# Shaping a minibinder against a cupin protein

The surface this binder covers belongs to a cupin domain-containing protein from Actinomycetota. Strands bearing aliphatic and aromatic side chains lie beside a short helical stretch and loops rich in acidic and polar residues.

Target: MKFEFVTGAPISEEQALREAAEMGLHAIAYDHQQTEDSEVHFHEFNVNIWLISGEAAFATPDGEIYEAKSGCRLSAPAGWLHQELISPTHRLVLGTNIPASEWTQPIDKTEPGMLRA

Starting binder, 85 residues: SSPGEEKARRMRAAKRMVQRIFHTVKIQIHALLAAGKRPTLYEEAEEHFNTVVGGAFAGHDFSDDERRFIREAAGELVQEFLRQQ

The two are predicted to dock like this:
Amino acid sequence: MKFEFVTGAPISEEQALREAAEMGLHAIAYDHQQTEDSEVHFHEFNVNIWLISGEAAFATPDGEIYEAKSGCRLSAPAGWLHQELISPTHRLVLGTNIPASEWTQPIDKTEPGMLRA
Amino acid sequence: SSPGEEKARRMRAAKRMVQRIFHTVKIQIHALLAAGKRPTLYEEAEEHFNTVVGGAFAGHDFSDDERRFIREAAGELVQEFLRQQ
Repeated sequence: MKFEFVTGAPISEEQALREAAEMGLHAIAYDHQQTEDSEVHFHEFNVNIWLISGEAAFATPDGEIYEAKSGCRLSAPAGWLHQELISPTHRLVLGTNIPASEWTQPIDKTEPGMLRA
Repeated sequence: SSPGEEKARRMRAAKRMVQRIFHTVKIQIHALLAAGKRPTLYEEAEEHFNTVVGGAFAGHDFSDDERRFIREAAGELVQEFLRQQ
């Protein structure tokens, strides 16, 4: 899978969950607030984010910044290096190829050996 | 940096870890609810919390006191979140 960030018309939580299901993802909806910029990290799983309401922002080590508003979608493969930037409370759907009950800890990984083969 | 600056930096790092643990467990709680696991929610959330905390400190040099603070503070957040569900 390849990194993708697209903007579009606002999408309902119900439609985002339906899209995630059609993609075969394990998906949940929830509110998140990023109270400070995170460290640069990656995850062991593919990430798909539908921003439902509010705002969020992500940065990559090469200096790119991805500002998400309602209707934005982000897809990123396992191993994608990023930071979550400080943001107010926003609602999102998170879809992953590995169910949350099976994620290894910590989910925010910082060393290359932590990536699944 | 001065001793006061180092202490402040360690406190910020500890508070950041509290939030990372809480955020992870919150996602897992939502996944449990989406799967219809309300009758066993508290037991399964506790198991997830212990697992998350057990892996949280890899690559960090927190003291025993800081680790205790982190576990207790994150646990309080998780318990409050569970009460709201």

The binder's first helix lies across target Ile28, Tyr30 and Trp103, while its second meets target Ser101 and Gln105. All structures and effects described here are model predictions, untested by experiment. Each step mutates the best binder so far, called the reference.

## R20I/A34V/T51S

Binder Arg20 forms a salt bridge with target Asp108, while Ala34 and Thr51 graze target Ile28 and Gln105, respectively. What happens with R20I/A34V/T51S?

Predicted binding is far weaker, and no reliable placement emerges. Losing the charge pair is a plausible cause, though three mutations share the result.

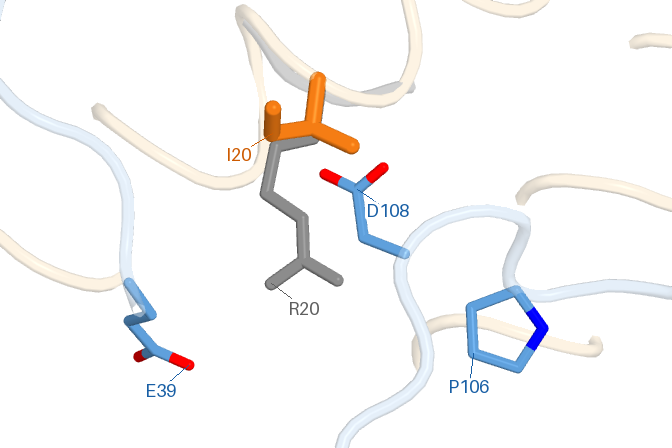
R20I overlaid on the reference pose near target Glu39 and Asp108, with the old side chain gray, the new orange and target residues blue. These views use one predicted model apiece and draw its polar contacts as dashes; only those that persist from model to model count as bonds in the text.

## Y42E/H48N

In the binder's second helix, Tyr42 has no lasting contact and His48 rests against target Ser101. Does Y42E/H48N matter?

It scores about level with the reference, which stays. Neither new residue holds a contact, and binder Arg20 gains a salt bridge to target Glu39. The histidine's contact appears dispensable.

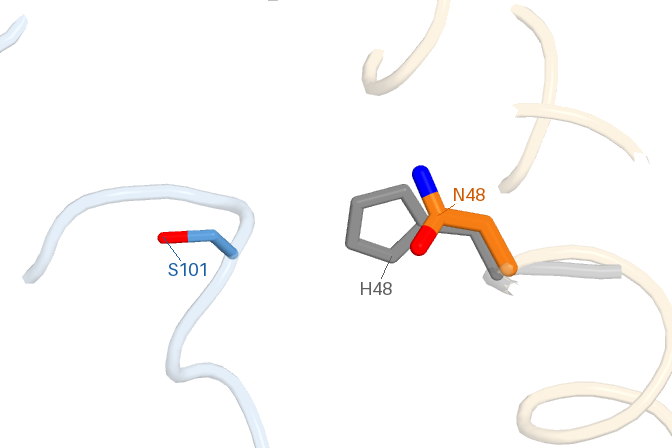
H48N beside target Ser101.

## Q28A/A31N

Binder Gln28 brushes target Ala100 and Gln105, and binder Ala31 brushes target Ile28 and Ala100. Do these first-helix positions accept Q28A/A31N?

The variant is predicted to bind far worse and cannot be placed with confidence. Such light contacts do not explain so large a loss.

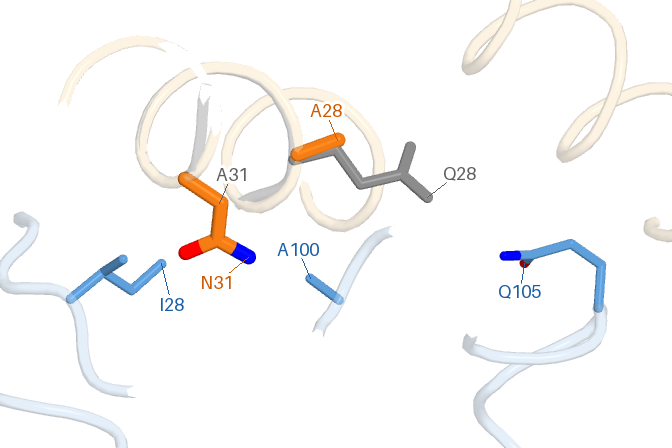
Q28A/A31N overlaid on the reference pose near target Ile28, Ala100 and Gln105.

## I27L/A31E

Binder Ile27 nestles among target Ile28, Tyr30, Leu94 and Trp103, one turn from the binder's lightly engaged Ala31. What does I27L/A31E do?

Predicted binding is essentially unchanged, and the reference stands. Leu27 loses target Leu94, while Glu31 meets target Ile28, Pro99 and Ala100 and hydrogen-bonds to the backbone of Ala100 and Ser101. Gains and losses may cancel.

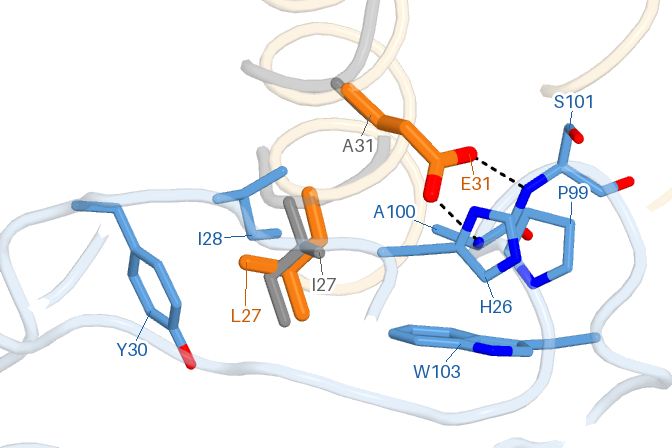
I27L/A31E among target Ile28, Tyr30, Ala100, Ser101 and Trp103.

## H30L/V52I/G55A

Binder His30 lies on target Ile28 and Tyr30. On the second helix, Val52 contacts target Gln105, and Gly55 skims target Gln105 and Pro106. How does H30L/V52I/G55A fare?

It is expected to be a much stronger binder and becomes the reference. Leu30 and Ile52 keep the same partners, and Ala55 settles against target Gln105, although binder His48 leaves target Ser101. Leucine may suit the nonpolar strand surface, and alanine favors a helix more than glycine does, but their contributions cannot be separated.

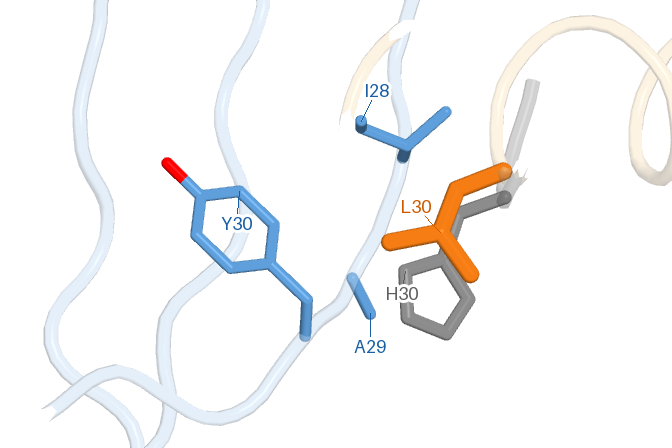
H30L beside target Ile28, Ala29 and Tyr30.

## I27Y/A55Q

Binder Ile27 now touches target Ile28, Tyr30 and Trp103, and binder Ala55 touches target Gln105. What follows from I27Y/A55Q?

The design scores far below the reference, with no dependable pose. Both replacements are larger and more polar, so either could disrupt a close fit.

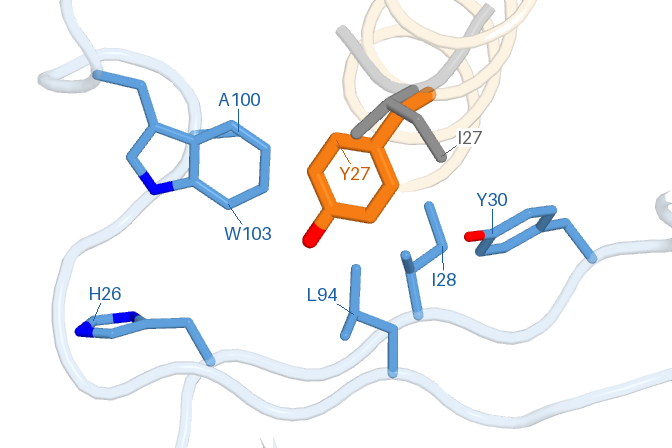
I27Y among target Ile28, Tyr30, Leu94 and Trp103.

## L30V

Binder Leu30 covers target Ile28 and Tyr30. What if L30V shortens it?

Predicted binding is stronger, and valine is carried forward. It keeps both partners, while binder His23 gains a hydrogen bond to target His32. A compact side chain perhaps lets the helix sit more comfortably.

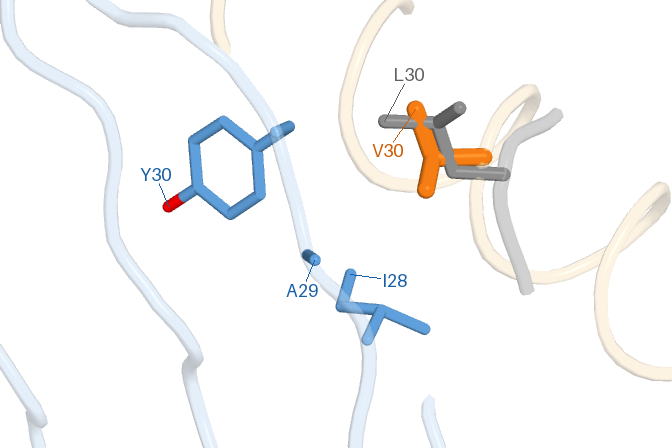
L30V beside target Ile28, Ala29 and Tyr30.

## T24L/K26Q

On the first helix, Thr24 leans on target Ile107, and binder Lys26 hydrogen-bonds to the backbone of target Asp31. Where does T24L/K26Q lead?

The pair is predicted to bind better and joins the reference. Both contacts persist, and binder Arg20 gains salt bridges to target Glu84 and Asp108 and a hydrogen bond to target His41. Some contacts elsewhere lapse, including binder Val30 with target Tyr30. Leucine plausibly matches its nonpolar partner better, though neither mutation is tested alone.

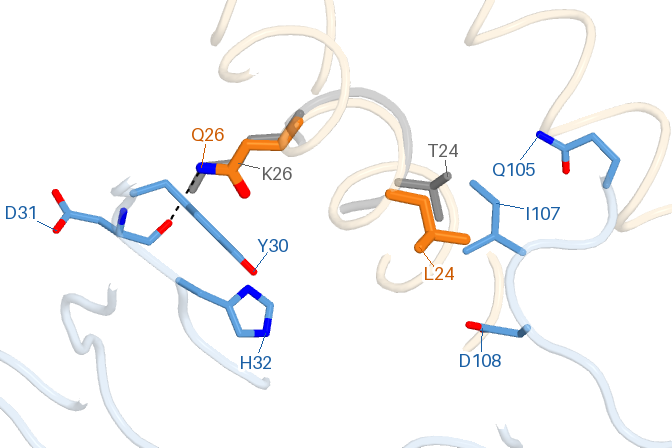
T24L/K26Q near target Asp31, Ile107 and Asp108.

## Q19V/H23Q/Q26F

Binder Gln19 hydrogen-bonds to target Gln34 and Thr35, binder His23 to target Tyr30, and binder Gln26 to the backbone of target Asp31. How does Q19V/H23Q/Q26F compare?

A far weaker binder is expected, and its position is uncertain. Valine and phenylalanine side chains cannot make those hydrogen bonds, which probably contributes.

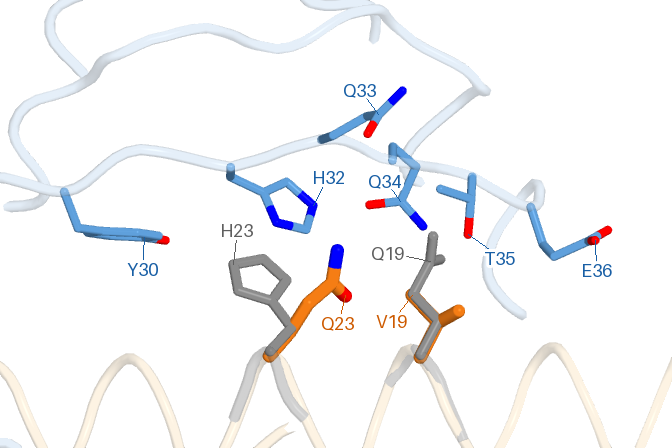
Q19V/H23Q overlaid on the reference pose near target Tyr30, His32, Gln34 and Thr35.

## I27P/I52L

Binder Ile27 occupies the hydrophobic patch around target Leu94 and Trp103, and binder Ile52 now contacts target Ile107. What comes of I27P/I52L?

Predicted binding is much weaker, without a trustworthy pose. Proline is the likelier culprit, since it interrupts a helix's backbone hydrogen bonds, but the leucine may contribute.

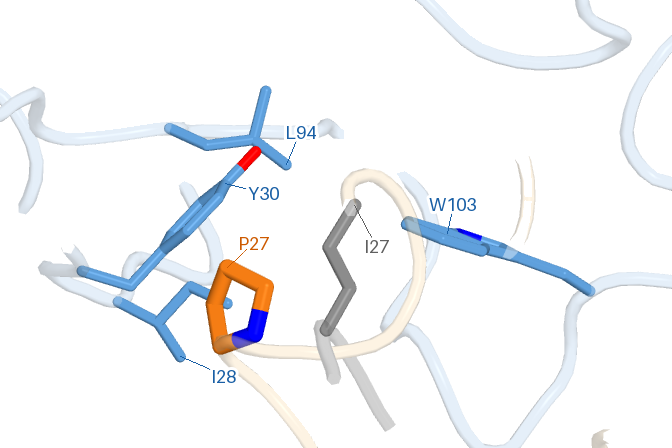
I27P overlaid on the reference pose among target Ile28, Tyr30, Leu94 and Trp103.

## R20E/A31L

Binder Arg20 engages target His41, Glu84 and Asp108, while binder Ala31 just reaches target Ile28 and Ala100. What is the effect of R20E/A31L?

The variant scores far below the reference and finds no convincing placement. Glutamate would probably be repelled by the acidic loops, though the leucine could also be responsible.

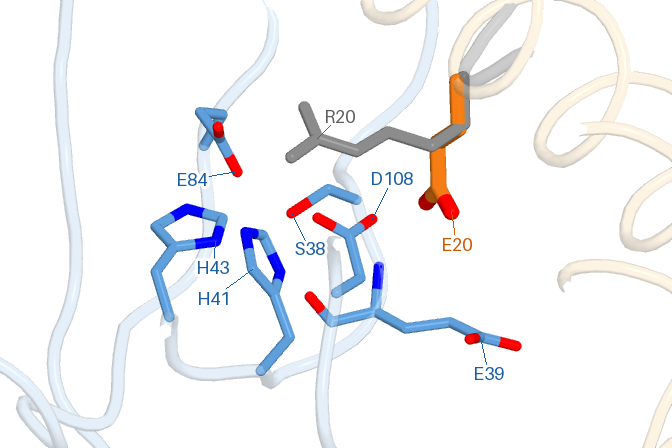
R20E overlaid on the reference pose near target His41, Glu84 and Asp108.

## Q19R/V30L

Binder Gln19 bonds to target Gln34 and Thr35, and binder Val30 sits on target Ile28. Which way does Q19R/V30L go?

It is predicted to bind worse. Arg19 touches target Thr35 without either hydrogen bond, Leu30 regains target Tyr30, and binder Gln26 loses its bond to target Asp31. The missing bonds may matter, and leucine has already scored below valine at position 30.

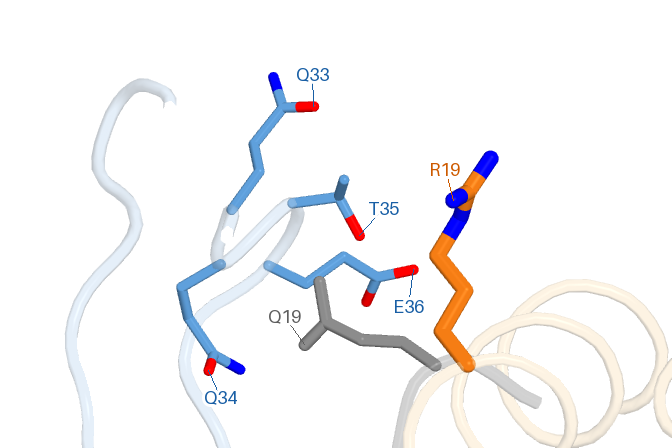
Q19R beside target Gln34, Thr35 and Glu36.

## R20P/T51F

Binder Arg20 pairs with target Glu84 and Asp108, and binder Thr51 rests on target Gln105. What does R20P/T51F bring?

Expected binding is far weaker, with no clear pose. Proline removes the charge and may distort the first helix, so phenylalanine's own effect is unknown.

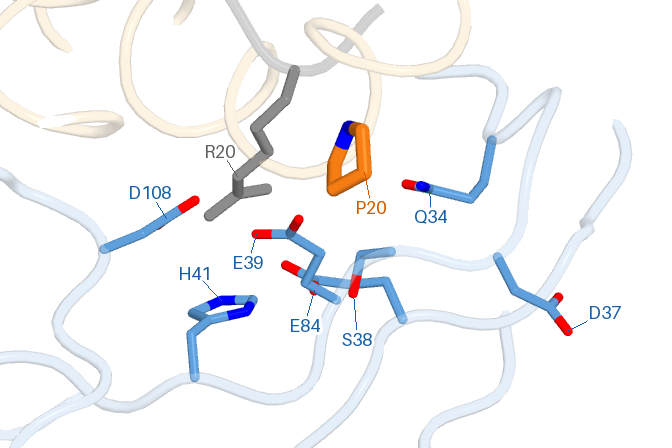
R20P overlaid on the reference pose near target His41, Glu84 and Asp108.

## G4E

Gly4, near the start of the binder's first helix, makes no persistent target contact. Does G4E change anything?

The design scores about the same, and the reference is kept. Glu4 likewise has no steady partner, presumably being too distant.

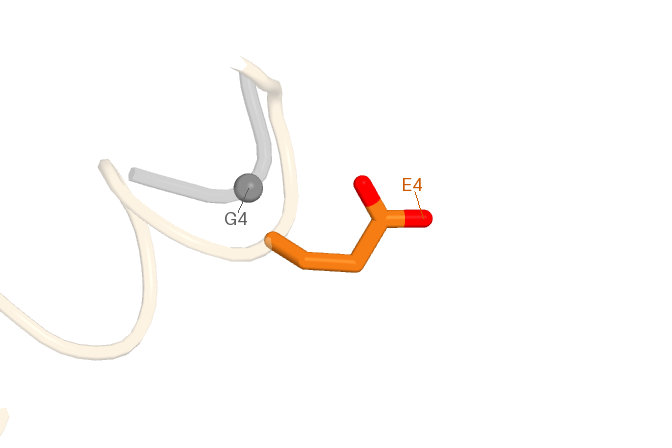
G4E, with no target residue close enough to draw.

## A31L

Binder Ala31 only grazes target Ile28 and Ala100. What does A31L do alone?

It is predicted to bind far worse. Leu31 presses on target Ala100, but binder Gln19, Ile27 and Gln28 lose their packing against target Thr35, Leu94 and Ala100, respectively. Branched bulk may displace the helix. Size alone seems insufficient to explain this, since glutamate, which can hydrogen-bond here, is tolerated alongside I27L.

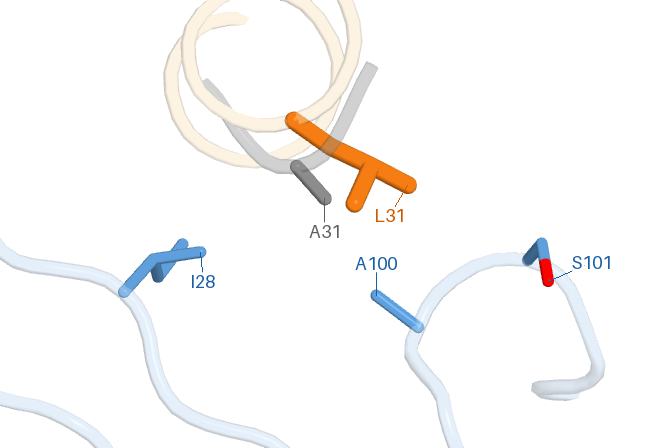
A31L beside target Ile28, Ala100 and Ser101.

## A55I

Binder Ala55 fits against target loop residues Gln105 and Pro106. How does A55I perform?

It scores far below the reference. Ile55 keeps both partners, but binder Ile27 loses target Leu94, binder Ile52 loses target Ile107, and binder Gln19 loses its hydrogen bond to target Thr35. The larger side chain probably shifts the binder.

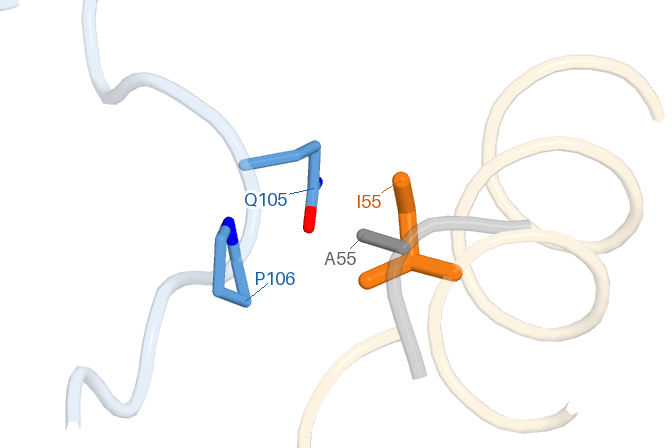
A55I beside target Gln105 and Pro106.

## What this target wants

The best design carries T24L/K26Q/H30V/V52I/G55A and is predicted to bind far better than the start.

Final binder: SSPGEEKARRMRAAKRMVQRIFHLVQIQIVALLAAGKRPTLYEEAEEHFNTIVGAAFAGHDFSDDERRFIREAAGELVQEFLRQQ

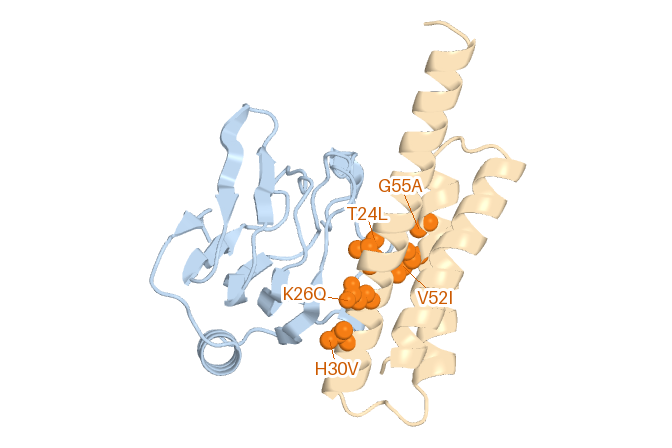
The final complex, with the target pale blue, the binder pale orange and side chains that differ from the start as orange spheres.

The predictions favor a nonpolar center on the binder's first helix: isoleucine at 27 against target Ile28, Tyr30, Leu94 and Trp103, valine rather than leucine at 30, and leucine at 24 against target Ile107. The second helix adds isoleucine at 52 and a small alanine at 55.

Around this center, they favor polar binder residues: Arg20 facing target Glu84 and Asp108, with Gln19, His23 and Gln26 supplying hydrogen bonds. Among interface positions, only 30, 31 and 55 are tested singly, so the other preferences are less certain.

They disfavor leucine at 31 and isoleucine at 55, and probably also proline in the first helix or loss of the positive charge at 20. A small side chain with light contacts does not necessarily mark room to fill.